# Designing a nanobody against a YdhG-like protein

The nanobody covers a tyrosine-rich surface of strands and adjoining loops on its target, a YdhG-like domain-containing protein from Micrococcaceae. All structures and binding outcomes here come from computation, not measurement.

Target sequence: MEKTGQSVEEHLAGVSPRKRRTDAERLLPLFTRVTGQPAEMWGTVIGFGQYHYRYASGHEGDAPAAGFAPRRAATTIYLYDGVDAHRERLERLGPHTTGVGCLYVKDLDAVDLAVLEEIVAASCAALGDAPWPVRDHARRTGPGGTPTAAR

Starting nanobody: QVQLQESGGGLVQPGGSLRLSCAASGFSFDDGLTSWVRQAPGEGREWVSDINLMLGVIFYADSVKGRFTIARDNVKNTLYLLMDSLKSDDTAVYYCARSKKGPFEPNGEGDYHWGQGTQVTVSS

Folding the sequences together gives this model.
């Protein structure tokens, strides 16, 4: 994923329906507080922090460590450590659906925001403690290397 | 219950084309990591392509880049591998594989649900 440089405010102004935009505006301070990171646009994802990943294929890249996207049908909340790690908390959250790494919420007023904050915090902490990425060569130049940190 | 079923393999001449299908149940291709992996007789598995729409990832191995393309049909919950300009080196059993891990967790081969495979044979 790549950072686009678009302002989050400009992106939110174009979000519809109004419920999606209103819920996104409530999530901004929640994610900022939990992550301690500023919001940045990663394509259409409002992302916080950065994480380097690598797959069995040898493909690697960067992504936000936490994030959400206001989508027409629901708000997508990204749990990049996987939804299964949050099963017990999800049972307390209120109405939602899930995929492997996505939590879908149609109405933030219908869920327990304190539980949601716990889930996001736990997800970020899991990524910070992960022994991965296996192939992060310190950006292939080591600590003293200057250039080309992102490869 | 996660299930994957590959189809569309067959015998084709060099330079030919095939479309492989991976029909899925128990999950959506909209999130998580799904891969196409091939194995020729007596060889190790080669990772051909990855798709993870959560990250905007569509990755192709150098051996197939420019010749193979990922497509999907959300209504049928089916992932496709469109193979063009086939070569004898592309002869293999092709598997659709679905990661059991979170989106960023490293995966070994045991960390996937595997389909039964579909045979592709490119004969001169």
């Amino acid at each position: 994923m790549e950072k686009t440089g678009q302002s989050v405010e400009e992106h939110l102004a174009g979000v519809s329906p109004r419920k999606r935009r209103t819920d996104a505006e409530r999530l901004l301070p929640l994610f900022t507080r939990v992550t301690g990171q500023p919001a940045e646009m990663w394509g259409t994802v409002i992302g916080f922090g950065q994480y380097h990943y690598r797959y069995a294929s040898g493909h690697e890249g960067d992504a936000p460590a936490a994030g959400f996207a206001p989508r027409r049908a629901a708000t997508t909340i990204y749990l990049y450590d996987g939804v299964d790690a949050h099963r017990e908390r999800l049972e307390r959250l209120g109405p939602h659906t899930t995929g492997v790494g996505c939590l879908y919420v149609k109405d933030l007023d219908a869920v327990d925001l304190a539980v949601l904050e716990e889930i996001v915090a736990a997800s970020c902490a899991a990524l910070g403690d992960a022994p991965w990425p296996v192939r992060d060569h310190a950006r292939r130049t080591g600590p003293g290397g200057t250039p080309t940190a992102a490869r | 219950q996660v299930q994957l079923q590959e189809s569309g393999g067959g015998l084709v001449q060099p330079g030919g084309s095939l479309r492989l299908s991976c029909a899925a149940s128990g999950f959506s291709f909209d999130d998580g990591l799904t891969s196409w992996v091939r194995q020729a007789p007596g060889e190790g598995r080669e990772w051909v392509s990855d798709i993870n729409l959560m990250l905007g990832v569509i990755f192709y191995a150098d051996s197939v880049k420019g010749r193979f393309t990922i497509a999907r049909d959300n209504v049928k919950n089916t992932l496709y591998l469109l193979m063009d300009s086939l070569k004898s080196d592309d002869t293999a059993v092709y598997y659709c594989a679905r990661s059991k891990k979170g989106p960023f967790e490293p995966n070994g081969e045991g960390d996937y649900h595997w389909g039964q495979g579909t045979q592709v044979t490119v004969s001169s």

Residues are numbered sequentially along each chain, not by an antibody scheme. Initially, the binder's CDR1 loop meets target Y55 and V100, CDR2 stretches from target H59 to Y78, and CDR3 lies around target Y80. Each round mutates the best design so far, and mutations are carried forward only if they improve on it.

1. What happens when the binder changes L to F at position 33, D to M at position 50 and N to V at position 52? All three original residues touch target Y55, N52 through a hydrogen bond, and D50 also hydrogen-bonds to target S57. Predicted affinity falls sharply, and the variant cannot be placed reliably. Removing polar partners for the target's hydroxyl groups may contribute, but the mutations cannot be judged separately.

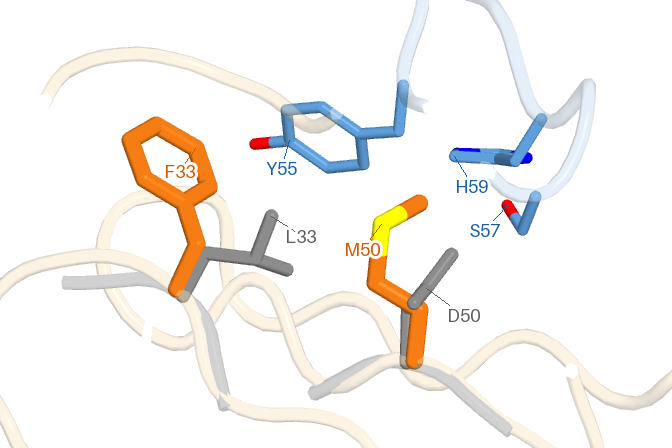
D to M at position 50 and L to F at position 33, overlaid on the earlier pose near target Y55, S57 and H59, with old side chains gray, new ones orange and target residues blue. Throughout, dashed lines are the polar contacts of just the one model drawn; a bond that most other predictions lack is treated as absent in the text.

2. How does the binder fare with L to W at position 55, G to D at position 102 and F to E at position 104? L55 touches target M1, Y53 and Y80, G102 grazes target Y80 to G82, and F104 nestles among target Y51, Y53, A63, Y80 and L127. The combination is expected to reduce affinity greatly. No dependable pose emerges, though putting acidic groups against an aromatic patch near target D81 is plausibly costly.

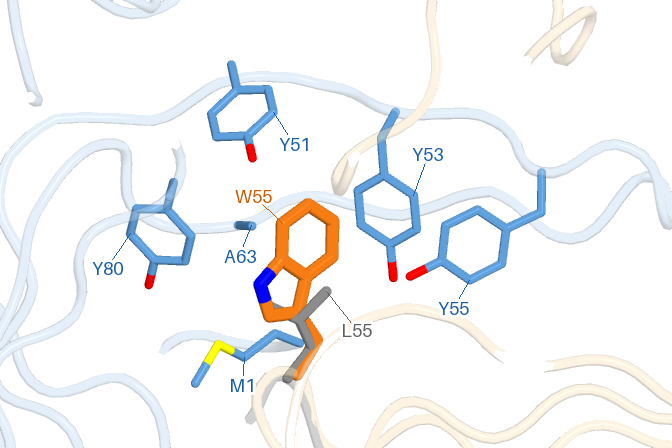
L to W at position 55, near target M1, Y53 and Y80.

3. What does L to F at position 33 do alone, where the CDR1 leucine rests against target Y55? Predicted affinity falls. The phenylalanine still meets Y55, but the binder sits differently, suggesting that the ring does not fit the space that leucine occupies.

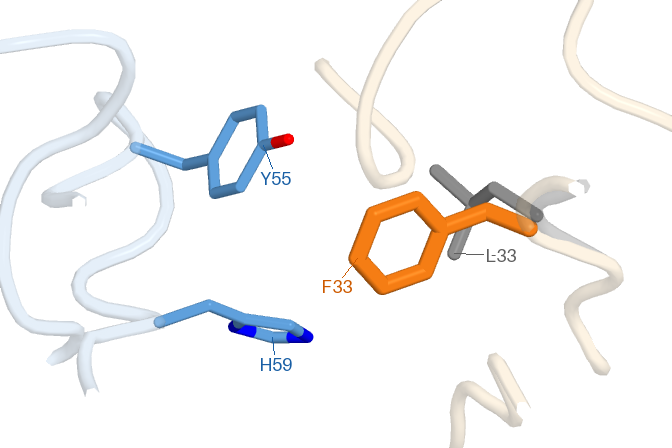
L to F at position 33 beside target Y55 and H59, with the old binder overlaid on the new pose.

4. In CDR2, M54 reaches target Y78, G101 and C102; what follows from M to V at position 54? Predicted affinity rises, and this becomes the best design so far. Valine retains only Y78 and the binder shifts. Its D31 leaves target G99 and V100 to hydrogen-bond with Y104, while binder F27 and L55 gain target V100 and A63, respectively. A shorter side chain may let the whole interface settle better.

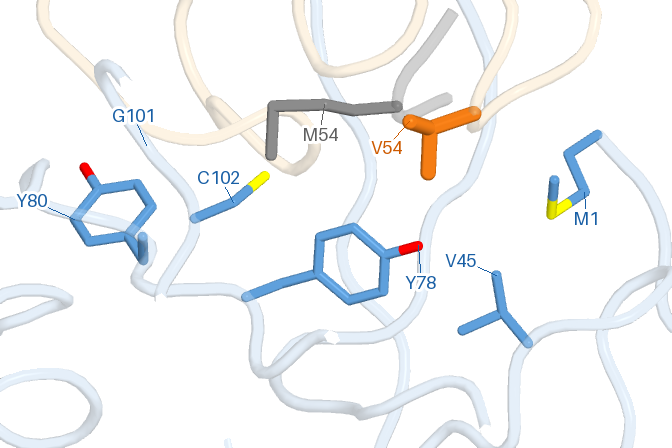
M to V at position 54, near target Y78, G101 and C102.

5. Does S to T at position 28 matter, at a CDR1 site without lasting target contact? Predicted affinity is essentially unchanged, so serine stays. Threonine finds no steady partner either, which probably explains the indifference despite some lost CDR3 contacts.

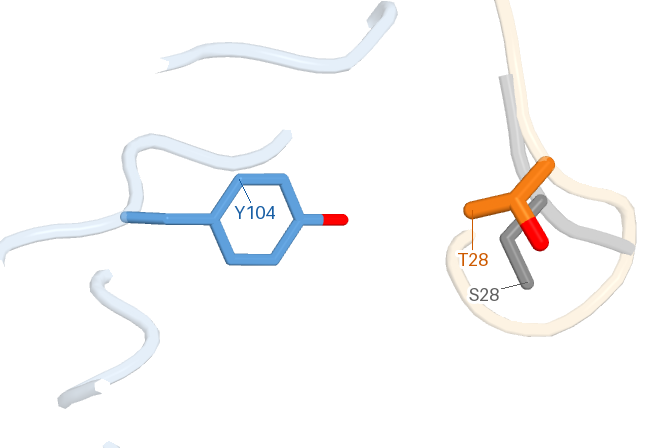
S to T at position 28, with target Y104.

6. What comes of D to S at position 30, E to S at position 105 and P to Q at position 106? Binder D30 has no steady partner, E105 skims target Y53, Y55 and Y80, and P106 leans on target Y51. Together they are expected to enhance affinity greatly, and all are carried forward. S30 remains free, while S105 lies against target Y80. Q106 contacts target Y51 and Y53, hydrogen-bonding to Y51 through its backbone and to the R54 backbone through its side chain. Binder N107 also pairs backbones with R54. Replacing proline, which lacks a backbone NH, may help CDR3 align with this strand, though no mutation earns sole credit.

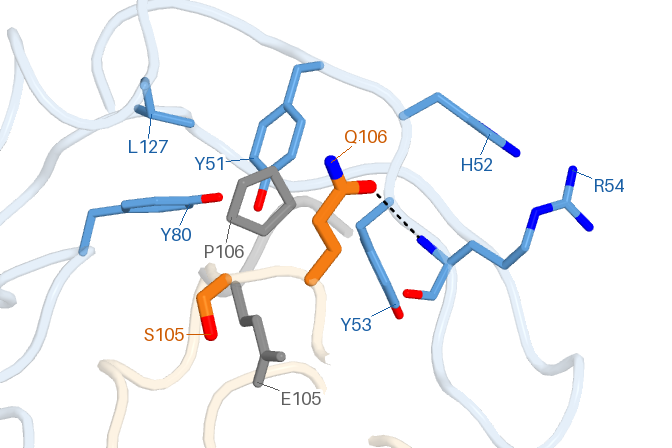
P to Q at position 106 and E to S at position 105, near target Y51, Y53, R54 and Y80.

7. What if the binder takes D to H at position 50, V to Y at position 57 and Q to I at position 106? D50 engages target Y55 and S57, V57 touches target H59, and Q106 holds target Y51, Y53 and R54. Predicted affinity falls steeply. H50 keeps S57, Y57 keeps H59, and I106 touches Y51 and bonds through its backbone to target Y80. However, the hydrogen bonds from binder N52 to target Y55 and from binder N107 to target R54 and A56 disappear. The combination probably disrupts this polar network.

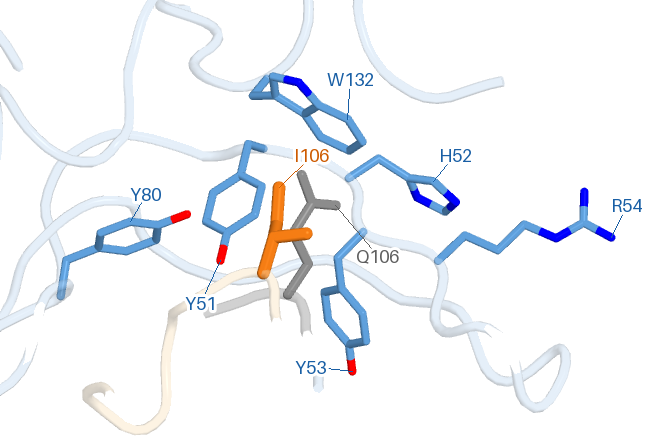
Q to I at position 106, near target Y51, Y53, R54 and Y80.

8. By now, binder F104 lies against target P64, A66 and Y78, with its backbone bonded to Y51; how does F to N at position 104 fare? A large fall in predicted affinity results. Asparagine instead touches target Y51, A63 and Y80. A small polar amide presumably cannot replace an aromatic ring in the largely nonpolar site.

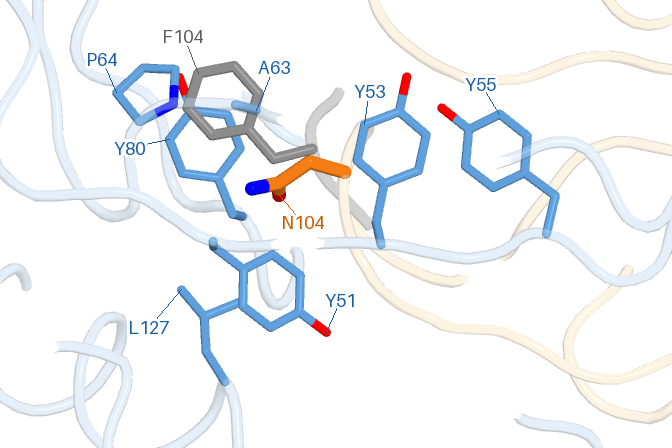
F to N at position 104, among target Y51, A63, P64 and Y80.

9. What is the effect of G to N at position 102, where the binder's backbone hydrogen-bonds to that of target L79 and Y80? This mutation is expected to reduce affinity substantially. Asparagine rests on target Y80 and G101 without those bonds, and CDR1 loses contacts too. The close backbone approach may require glycine's small size or flexibility.

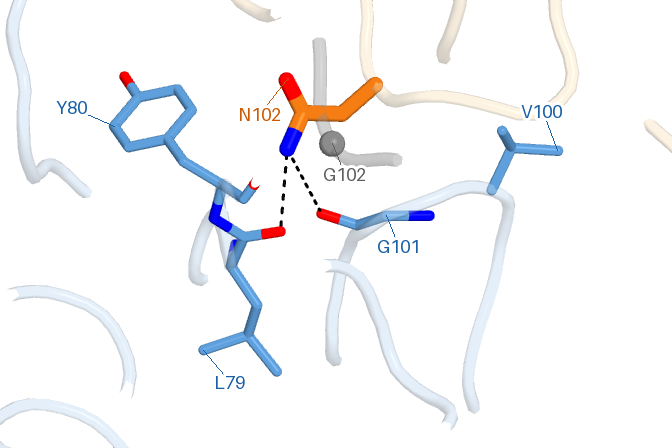
G to N at position 102, beside target L79, Y80 and G101.

10. How do V to F at position 54, S to Q at position 105 and Q to S at position 106 work together? The original binder residues touch target Y78, Y80 and the Y51 to R54 strand, respectively. Predicted affinity drops far, and the pose shifts. F54 adds target C102, Q105 moves to target D81, and S106 keeps only the R54 bond. Bulk at 54 may undo the earlier gain from valine, although either other mutation could be responsible.

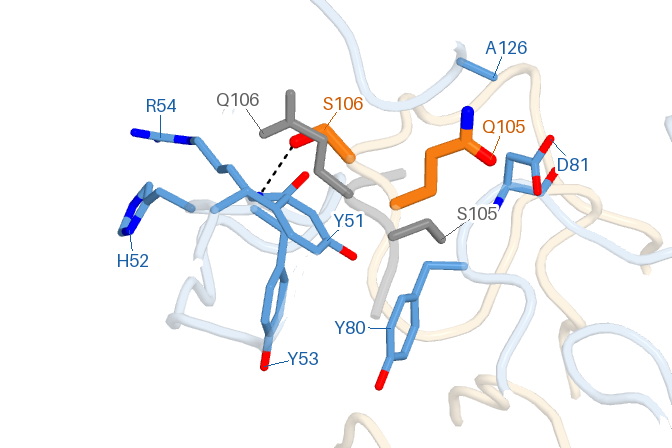
Q to S at position 106 and S to Q at position 105, near target Y51, R54, Y80 and D81.

11. Binder F27 sits against target V100; what does F to L at position 27 change? Predicted affinity holds about level, and phenylalanine is retained. Leucine only brushes V100, while binder L55 gains a backbone bond to target M1. The ring's contact seems either minor or compensated.

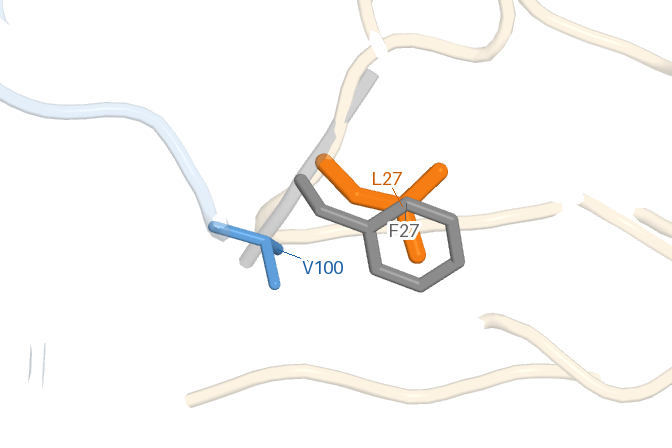
F to L at position 27, beside target V100.

12. What about L to Y at position 55, V to D at position 57 and N to V at position 107? Binder L55 contacts target M1, Y53 and A63, V57 meets target H59, and N107 pairs backbones with target R54 and A56. The set is expected to reduce affinity severely. V107 preserves the pairing, but the new tyrosine keeps only M1, and the aspartate leaves H59. Poorer nonpolar packing by CDR2 is one possible cause; binder F104 also loses target P64 and A66.

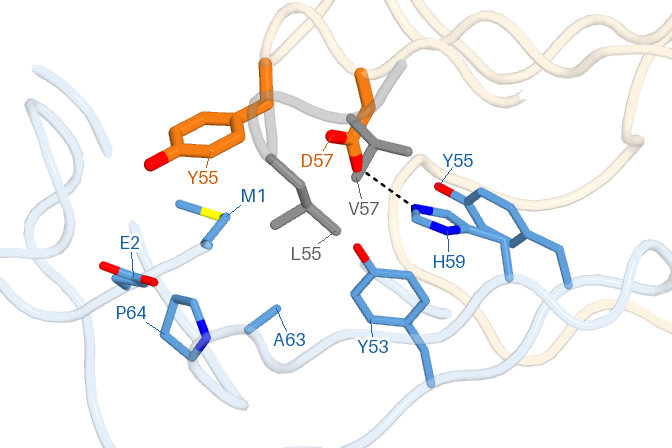
L to Y at position 55 and V to D at position 57, near target M1, Y53, H59 and A63.

13. Where does S to G at position 105 lead, given that the binder's serine touches target Y80? There is little change in predicted affinity, and serine stays. Glycine scarcely reaches target Y51 and Y80, and binder Q106 and N107 lose their backbone bonds to target Y51 and R54, respectively. Neither those bonds nor the serine hydroxyl appears essential.

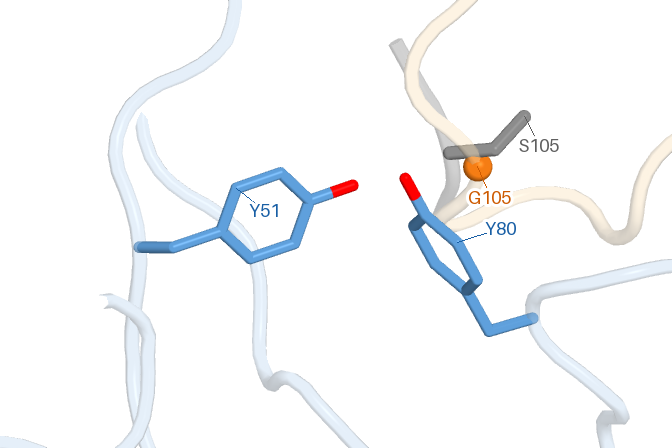
S to G at position 105, near target Y51 and Y80.

14. What results from L to Q at position 33, F to Y at position 59 and F to V at position 104? Binder L33 meets target Y55, F59 covers target S57 and H59, and F104 rests on target P64, A66 and Y78. Predicted affinity falls heavily. In a shifted pose, Q33 keeps Y55 and Y59 gains hydrogen bonds to target Y53 and E60, but V104 lies against target Y51, Y53, A63 and Y80 instead. Round 8 makes the missing ring a likely contributor.

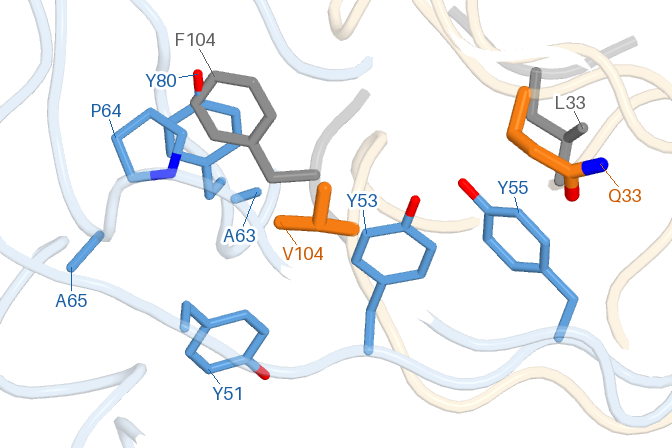
F to V at position 104 and L to Q at position 33, near target Y51, Y55, P64 and Y80.

15. How does the binder respond to L to W at position 33, replacing the leucine against target Y55? Predicted affinity plunges, and no trustworthy pose is found. Taken with round 3, this suggests too little room here for an aromatic side chain.

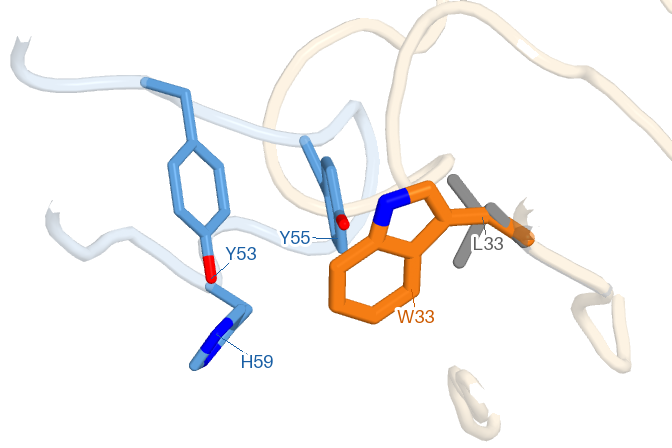
L to W at position 33, overlaid on the earlier pose near target Y53, Y55 and H59.

16. What does S to N at position 105 bring, where the binder's serine adjoins target Y80? It is expected to reduce affinity sharply. Asparagine keeps Y80 and hydrogen-bonds to its backbone, while binder Q106 loses its backbone bond to target Y51. That bond is lost harmlessly with glycine, so the contacts do not explain the fall. The position may simply favor small residues.

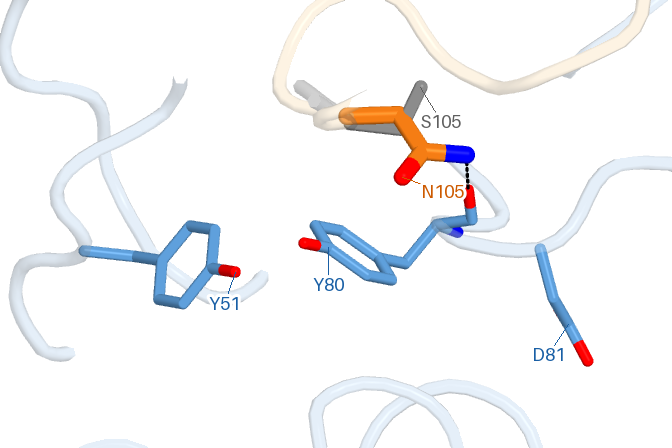
S to N at position 105, near target Y51, Y80 and D81.

The best design overall comes from round 6, with predicted affinity far above the start. It carries D to S at position 30, M to V at position 54, E to S at position 105 and P to Q at position 106.

Final nanobody: QVQLQESGGGLVQPGGSLRLSCAASGFSFSDGLTSWVRQAPGEGREWVSDINLVLGVIFYADSVKGRFTIARDNVKNTLYLLMDSLKSDDTAVYYCARSKKGPFSQNGEGDYHWGQGTQVTVSS

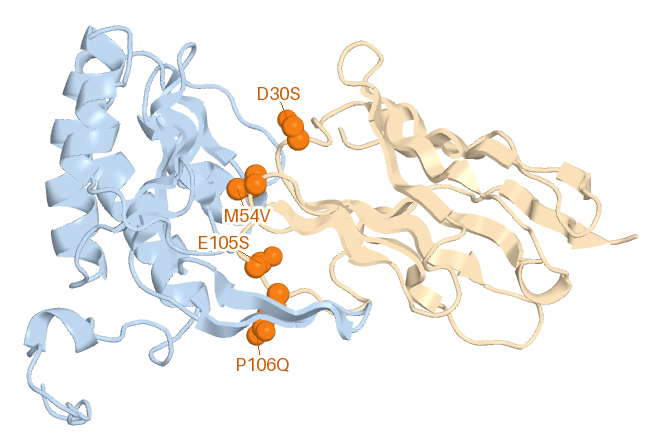
The final complex, with the target pale blue, the binder pale orange and side chains that differ from the start as orange spheres.

The predictions favor a CDR3 that combines close backbone pairing with an aromatic anchor. That means glycine at 102 against target L79 and Y80, phenylalanine at 104 against target P64, A66 and Y78, and a small residue at 105. Binder Q106 and N107 follow the target from Y51 to A56, although their support comes only from combined mutations.

Elsewhere, the predictions favor a compact valine at 54 beside target Y78 and leucine at 33 beside target Y55. Less directly, they support keeping binder D50 and N52 as hydrogen-bond partners for target S57 and Y55, and binder L55 and V57 as nonpolar contacts. Binder positions 27 and 28 tolerate the conservative mutations tried. What the predictions most clearly disfavor is an aromatic ring at 33, or asparagine in place of the glycine at 102, the ring at 104 or the small residue at 105.